The surface covered by this nanobody lay on a bacterial carrier domain-containing protein, where the target's N-terminus, several helical stretches and their adjoining loops came together. It offered both nonpolar side chains and exposed backbone. The structures and binding effects described here, however plausible, were computed and not measured.

Target sequence: MTQAIKEKVRTFIIENFLFGDTSYDLADTASMIENDIIDSTGVLELVAFIEDQFGIAMADADIVPANLDSLARISAFIAAKAVPVTA

Starting nanobody: ELQLVESGGGLVQAGGSLTVSCAASGFTLSVYNMGWSRQAPGKERELVAYIFTGGVTDYEDTVKGRFTISRDNAKNTLYLQMNSLKPEDTAMYYCARARPGDLSLAYWGQGTQVTVSG

Computed backbone of the complex, before any changes:
């Protein structure tokens, strides 16, 4: 689950924030804020993408760098939404 | 009213192929995360294949490369194409829908039996 999510998110970031540049070496753990890949407007676009592509609802509390600032963080956040709340 | 009706199961020889279908009613299939699970005799139900609302798919490791989940939105139907079938694929196959805005599968059909001999 995590790898399929990560690759879809990577494609989105390349096309929308890196101008389609597939030669850019975006490491899974690289900070998108520190590398100037994403800004505050870009975060809103990323949230909309996540909700639309993965069918999840994101709360305001979910919209934080700990969940969204790298491919690894985004994929882990999305995969965690599959964990059952109660049995 | 929400209903999921699986069909297309049967007996197939090892190495063969089979497609199972899930007709959905009472909701629009494409706006929910969906999946196929299976339960073999004496085993717990396990997730086999998953499709996100946006079309991204994921598979359990032992079926990856052999099984394909897909959907036909015009027919409101979910499919599982199973190739290179093995006896260990013998199970009851269940269609499932996630809760709204969630990945957790919570609504299940009655299942269709797939039996692989050989």

Residues are numbered sequentially along each chain, not by an antibody scheme. At the start, the binder's CDR2 covered target M1, A4, I5, K8 and the stretch from D52 to G55. CDR1 reached target F54, while CDR3 met target G55 to A57, I78, K81 and A82. Each variant was made from, and compared with, the best design so far, called the reference.

## Round 1: positions 31 and 102

V to K at position 31, with D to T at position 102, strengthened predicted binding. Neither residue at 31 touched the target consistently, and both residues at 102 made the same backbone hydrogen bond with target G55. The contacts did not explain the gain. Both mutations entered the reference.

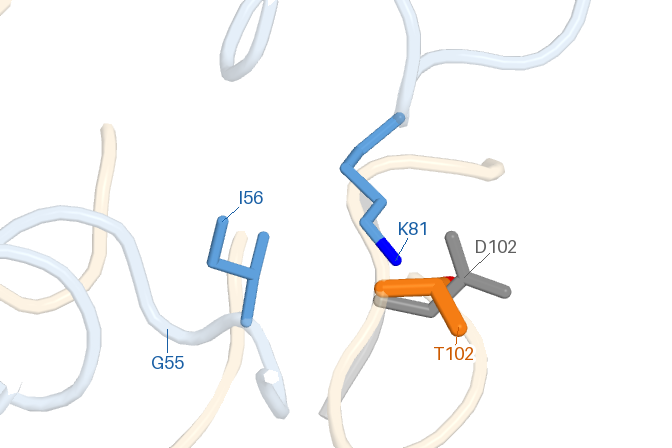
D to T at position 102 near target G55, I56 and K81, with the old side chain gray, the new one orange and target residues blue. Throughout, dashed lines are the polar contacts of just the one model drawn; only those that persist from model to model count as bonds in the text.

## Round 2: positions 56 and 102

The variant with V to Y at position 56 and T to Q at position 102 was a weaker predicted binder than the reference. Binder V56 had rested against target A4 and K8, and T102 had bonded to the backbone of target G55. The variant could not be placed reliably and was dropped. Tyrosine may have been too bulky, but either mutation could have been responsible.

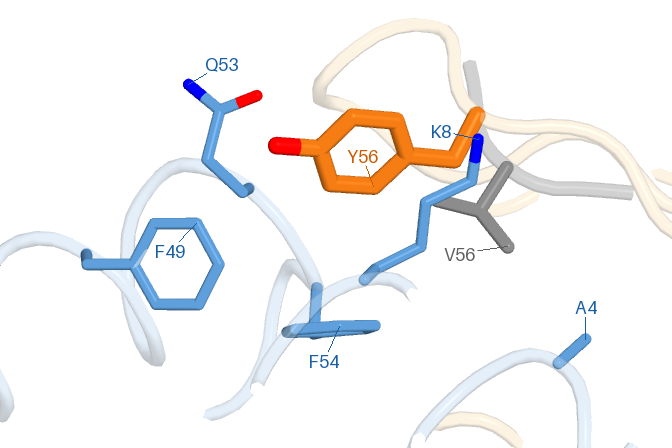
V to Y at position 56, with target A4, K8 and F54.

## Round 3: position 56

V to L at position 56 outperformed the reference in predicted binding. Like valine, leucine lay against target A4 and K8, and its longer aliphatic side chain perhaps fitted that helix face better. The gain came despite the loss of the backbone bond between binder T102 and target G55. L56 was kept.

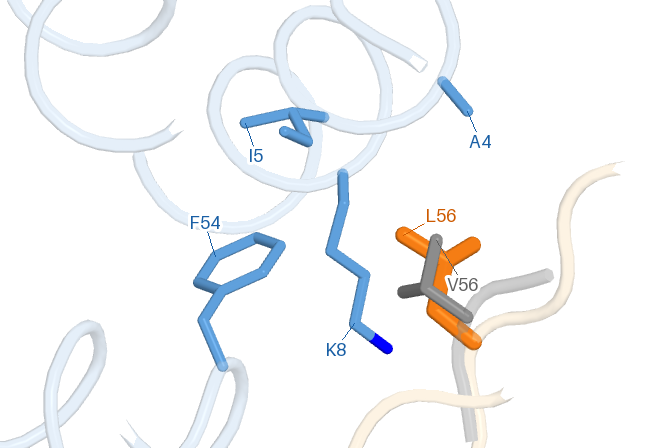
V to L at position 56, with target A4, I5, K8 and F54.

## Round 4: positions 33 and 54

The binder was altered by N to T at position 33 and G to H at position 54, and its modelled grip loosened greatly. Binder N33 had hydrogen-bonded to the backbone of target F54, and binder G54 to that of target Q53. No dependable complex emerged, possibly because this close approach was disturbed. Neither mutation was kept.

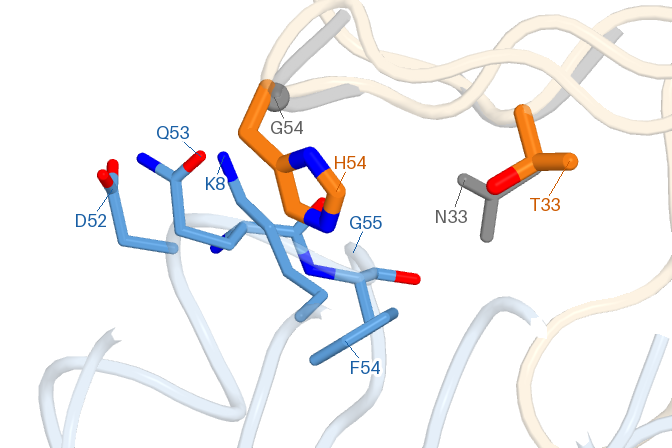
N to T at position 33 and G to H at position 54, laid onto the reference pose near target Q53, F54 and G55.

## Round 5: positions 101 and 104

After G to Y at position 101 and S to F at position 104, computed binding moved upward. Binder Y101 traded glycine's backbone bond with target A57 for packing against I56 and A57. Binder F104 retained serine's backbone bond with target K81 and added contact with A82 and P84. Covering more nonpolar surface probably helped, though this round did not separate the two rings. Both joined the reference.

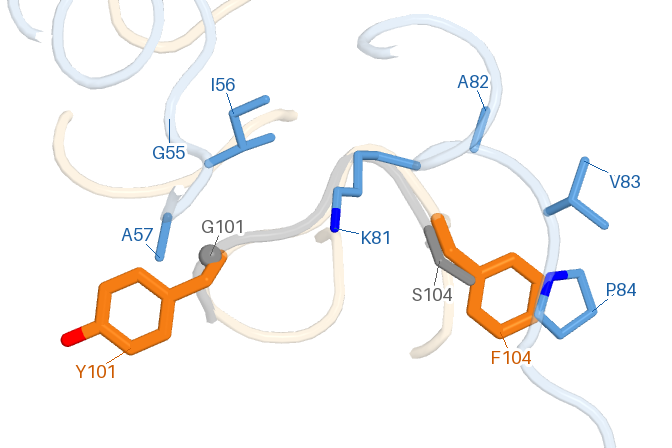
G to Y at position 101 and S to F at position 104, with target I56, A57, K81, A82 and P84.

## Round 6: positions 101 and 103

Y to W at position 101, with L to Y at position 103, sharply weakened predicted binding. Binder Y101 had covered target I56 and A57, while L103 had nestled among target F54, I56, I78, K81 and A82. Larger rings may not have fitted, but the variant gave no trustworthy structure to confirm this. The reference stood.

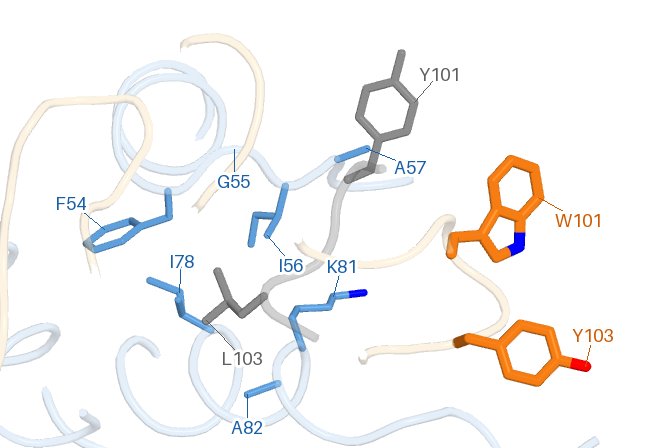
Y to W at position 101 and L to Y at position 103, laid onto the reference pose near target I56, A57 and I78.

## Round 7: position 54

With G to N at position 54, the nanobody was a much weaker predicted binder. Glycine had bonded backbone to backbone with target Q53, whereas the variant had no well-defined placement and was discarded. This lone mutation suggested that the position lacked room for a side chain, or needed backbone angles that glycine adopts most easily.

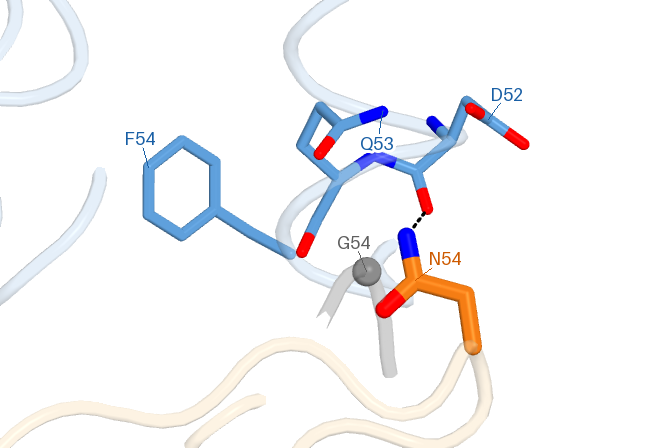
G to N at position 54, with target D52, Q53 and F54.

## Round 8: positions 52 and 103

The pairing of F to L at position 52 and L to S at position 103 fell far below the reference in predicted binding. Binder F52 had covered target M1, I5 and F54, and L103 had occupied the neighbouring hydrophobic patch. Shrinking both, and making one polar, plausibly removed too much packing. The variant's placement was uncertain, and it was set aside.

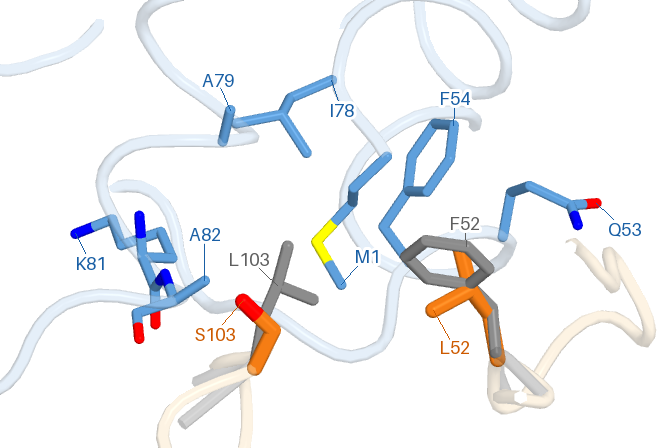
F to L at position 52 and L to S at position 103, laid onto the reference pose near target M1, F54 and I78.

## Round 9: position 54

The binder received G to Y at position 54, and its predicted hold became far looser. No reliable arrangement replaced the one in which glycine bonded to target Q53. An aromatic ring had now fared as poorly as a small amide, reinforcing the inference that this spot needed glycine. Binder G54 stayed.

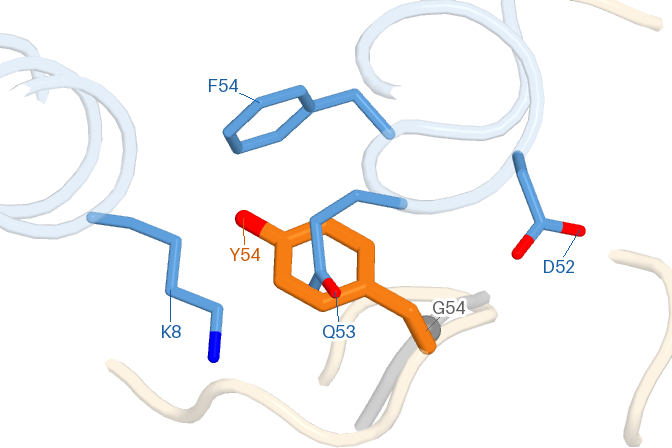
G to Y at position 54, laid onto the reference pose near target K8, D52, Q53 and F54.

## Round 10: positions 54 and 58

Following G to S at position 54 and D to M at position 58, modelled binding dropped steeply. Binder D58 had touched target A4 and hydrogen-bonded to the backbone of M1, a role poorly suited to methionine. Even serine might also have upset the approach to target Q53. With no credible complex, the causes remained entangled, and neither mutation was retained.

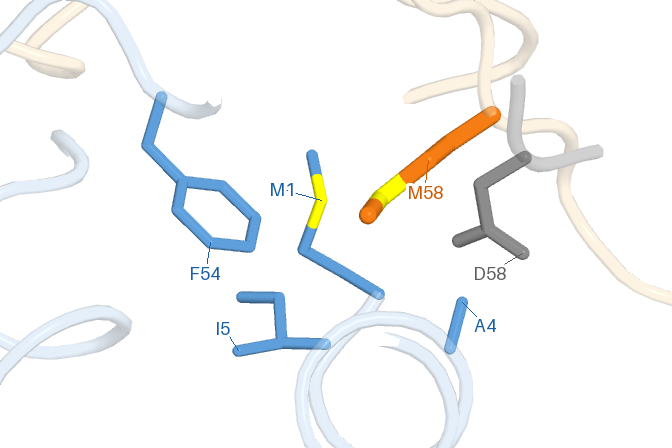
D to M at position 58, with target M1, A4, I5 and F54.

## Round 11: positions 50 and 102

Y to I at position 50, with T to E at position 102, greatly weakened expected binding. Binder Y50 had leaned on target M1, while T102 only grazed target G55, I56 and K81. Losing the ring or adding a charge could have mattered, but the variant's binding geometry was unresolved. The reference was unchanged.

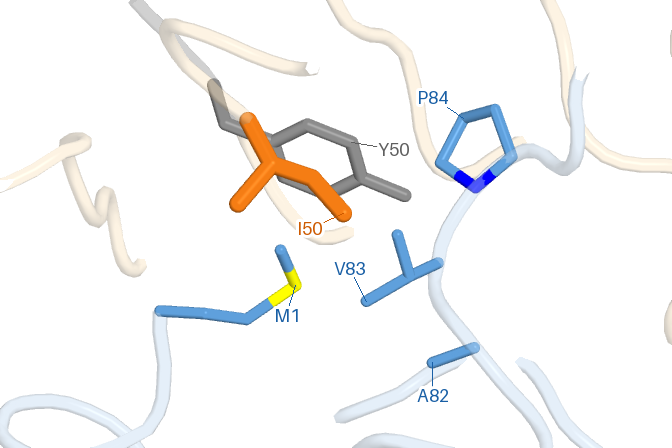
Y to I at position 50, with target M1, A82, V83 and P84.

## Round 12: positions 58 and 103

The variant carrying D to N at position 58 and L to E at position 103 was a far weaker predicted binder. It sat differently on the target: binder N58 met target Y24 instead of M1 and A4, and E103 made no lasting contact. The cost of burying a carboxylate in leucine's hydrophobic site may have driven the shift, although the mutations were not separated. Both were dropped.

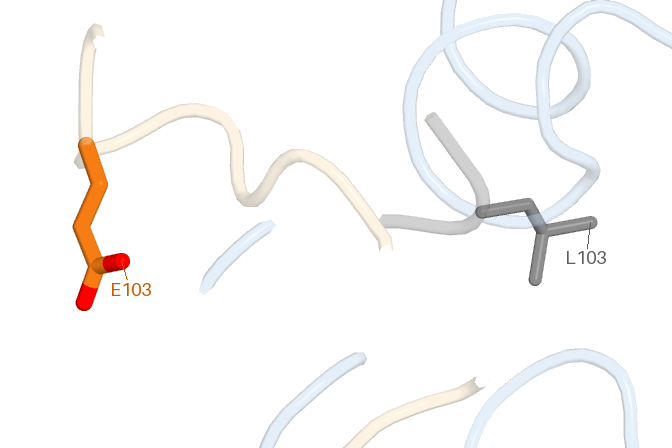
L to E at position 103, with the reference binder laid onto the new pose and no target residue close enough to draw.

## Round 13: position 101

Y to G at position 101 roughly matched the reference in predicted binding. Packing against target I56 and A57 gave way to the earlier backbone bond with A57, apparently an even trade. This pointed to binder F104 as the main source of the gain in round 5. The reference kept Y101.

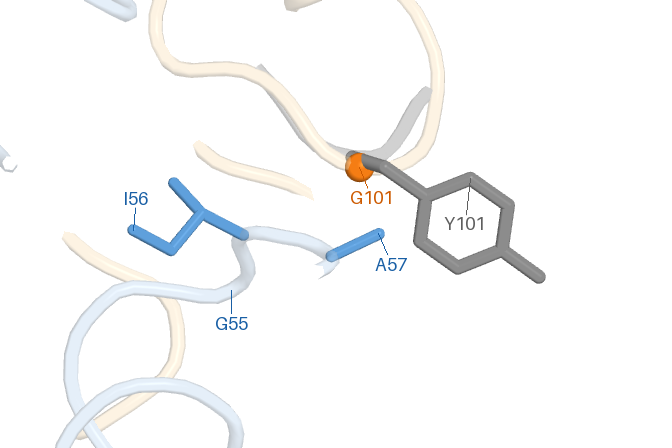
Y to G at position 101, with target G55, I56 and A57.

## Round 14: positions 54 and 103

The binder was changed by G to N at position 54 and L to Y at position 103, and its computed grip slackened severely. The bond to target Q53 and leucine's hydrophobic contacts could not be followed into any convincing complex. Since N54 alone had caused a large loss, this round said little about Y103. Neither was carried forward.

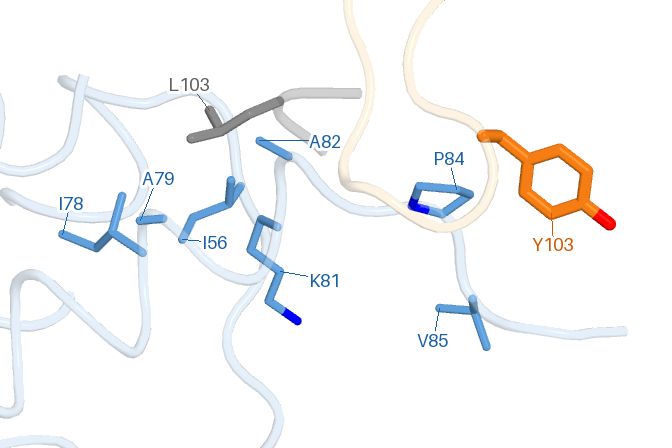
L to Y at position 103, laid onto the reference pose near target I56, I78, K81 and A82.

## Round 15: positions 52 and 101

After F to Y at position 52 and Y to G at position 101, predicted binding moved downward. Binder Y52 still met target I5 and F54 but lost M1. Binder G101 regained its bond with target A57, and L56 picked up contact with target F54. Because G101 alone had been about neutral, the likelier cause was the new hydroxyl at 52, in largely nonpolar surroundings. The reference remained.

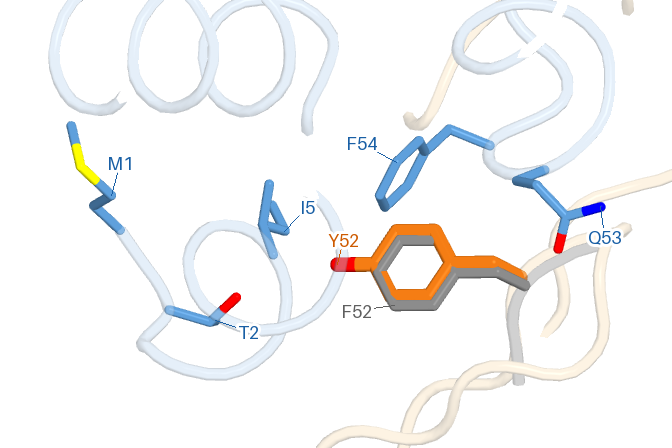
F to Y at position 52, with target M1, I5 and F54.

## Round 16: positions 33 and 58

N to D at position 33, with D to S at position 58, weakened predicted binding by a wide margin. Binder N33 and D58 had hydrogen-bonded to the target backbone at F54 and M1, respectively. Aspartate lacks asparagine's amide donor, and serine has a shorter reach than aspartate, so either bond may have failed. The variant could not be positioned with confidence and was not kept.

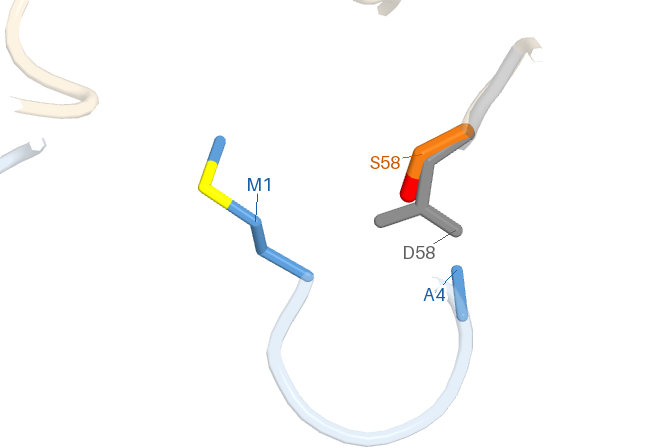
D to S at position 58, laid onto the reference pose near target M1 and A4.

## The best design and what the target favored

The top-ranked variant was the reference established in round 5. It differed from the start by K31, L56, Y101, T102 and F104, and was predicted to bind far better, with a confidently modelled interface.

Final nanobody: ELQLVESGGGLVQAGGSLTVSCAASGFTLSKYNMGWSRQAPGKERELVAYIFTGGLTDYEDTVKGRFTISRDNAKNTLYLQMNSLKPEDTAMYYCARARPYTLFLAYWGQGTQVTVSG

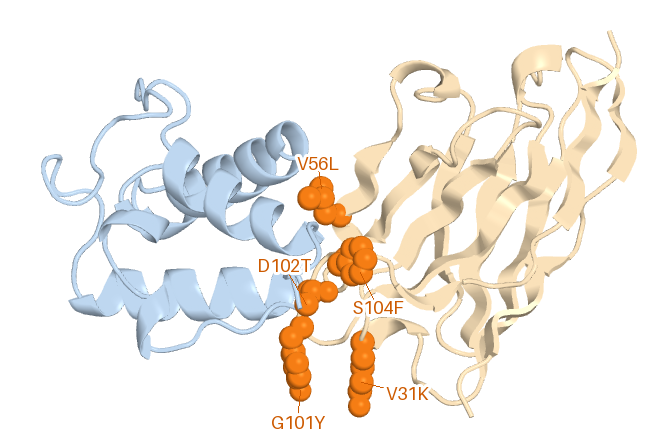
The whole final complex, with the target pale blue, the binder pale orange and side chains that differ from the start as orange spheres.

The predictions favored a binder that hydrogen-bonded to the target backbone from D52 to G55 and covered the nonpolar surface nearby. Binder N33, T53 and G54 supplied those bonds. Glycine at 54 had the clearest support, since every variant replacing it fared far worse, while T53 was never varied.

Near the target's N-terminus, the predictions preferred binder phenylalanine over tyrosine at 52 and leucine over valine at 56, with Y50 and D58 holding target M1. In CDR3, they favored leucine at 103 among target F54, I56 and I78, and probably phenylalanine at 104 against target A82 and P84. Position 101 accepted either glycine or tyrosine.

The mutations to avoid, by these predictions, began with any of the side chains tried at binder position 54. Polar, charged or aromatic replacements for L103, and replacements for N33, Y50 or D58, also accompanied large losses, although each was tested only alongside a second mutation.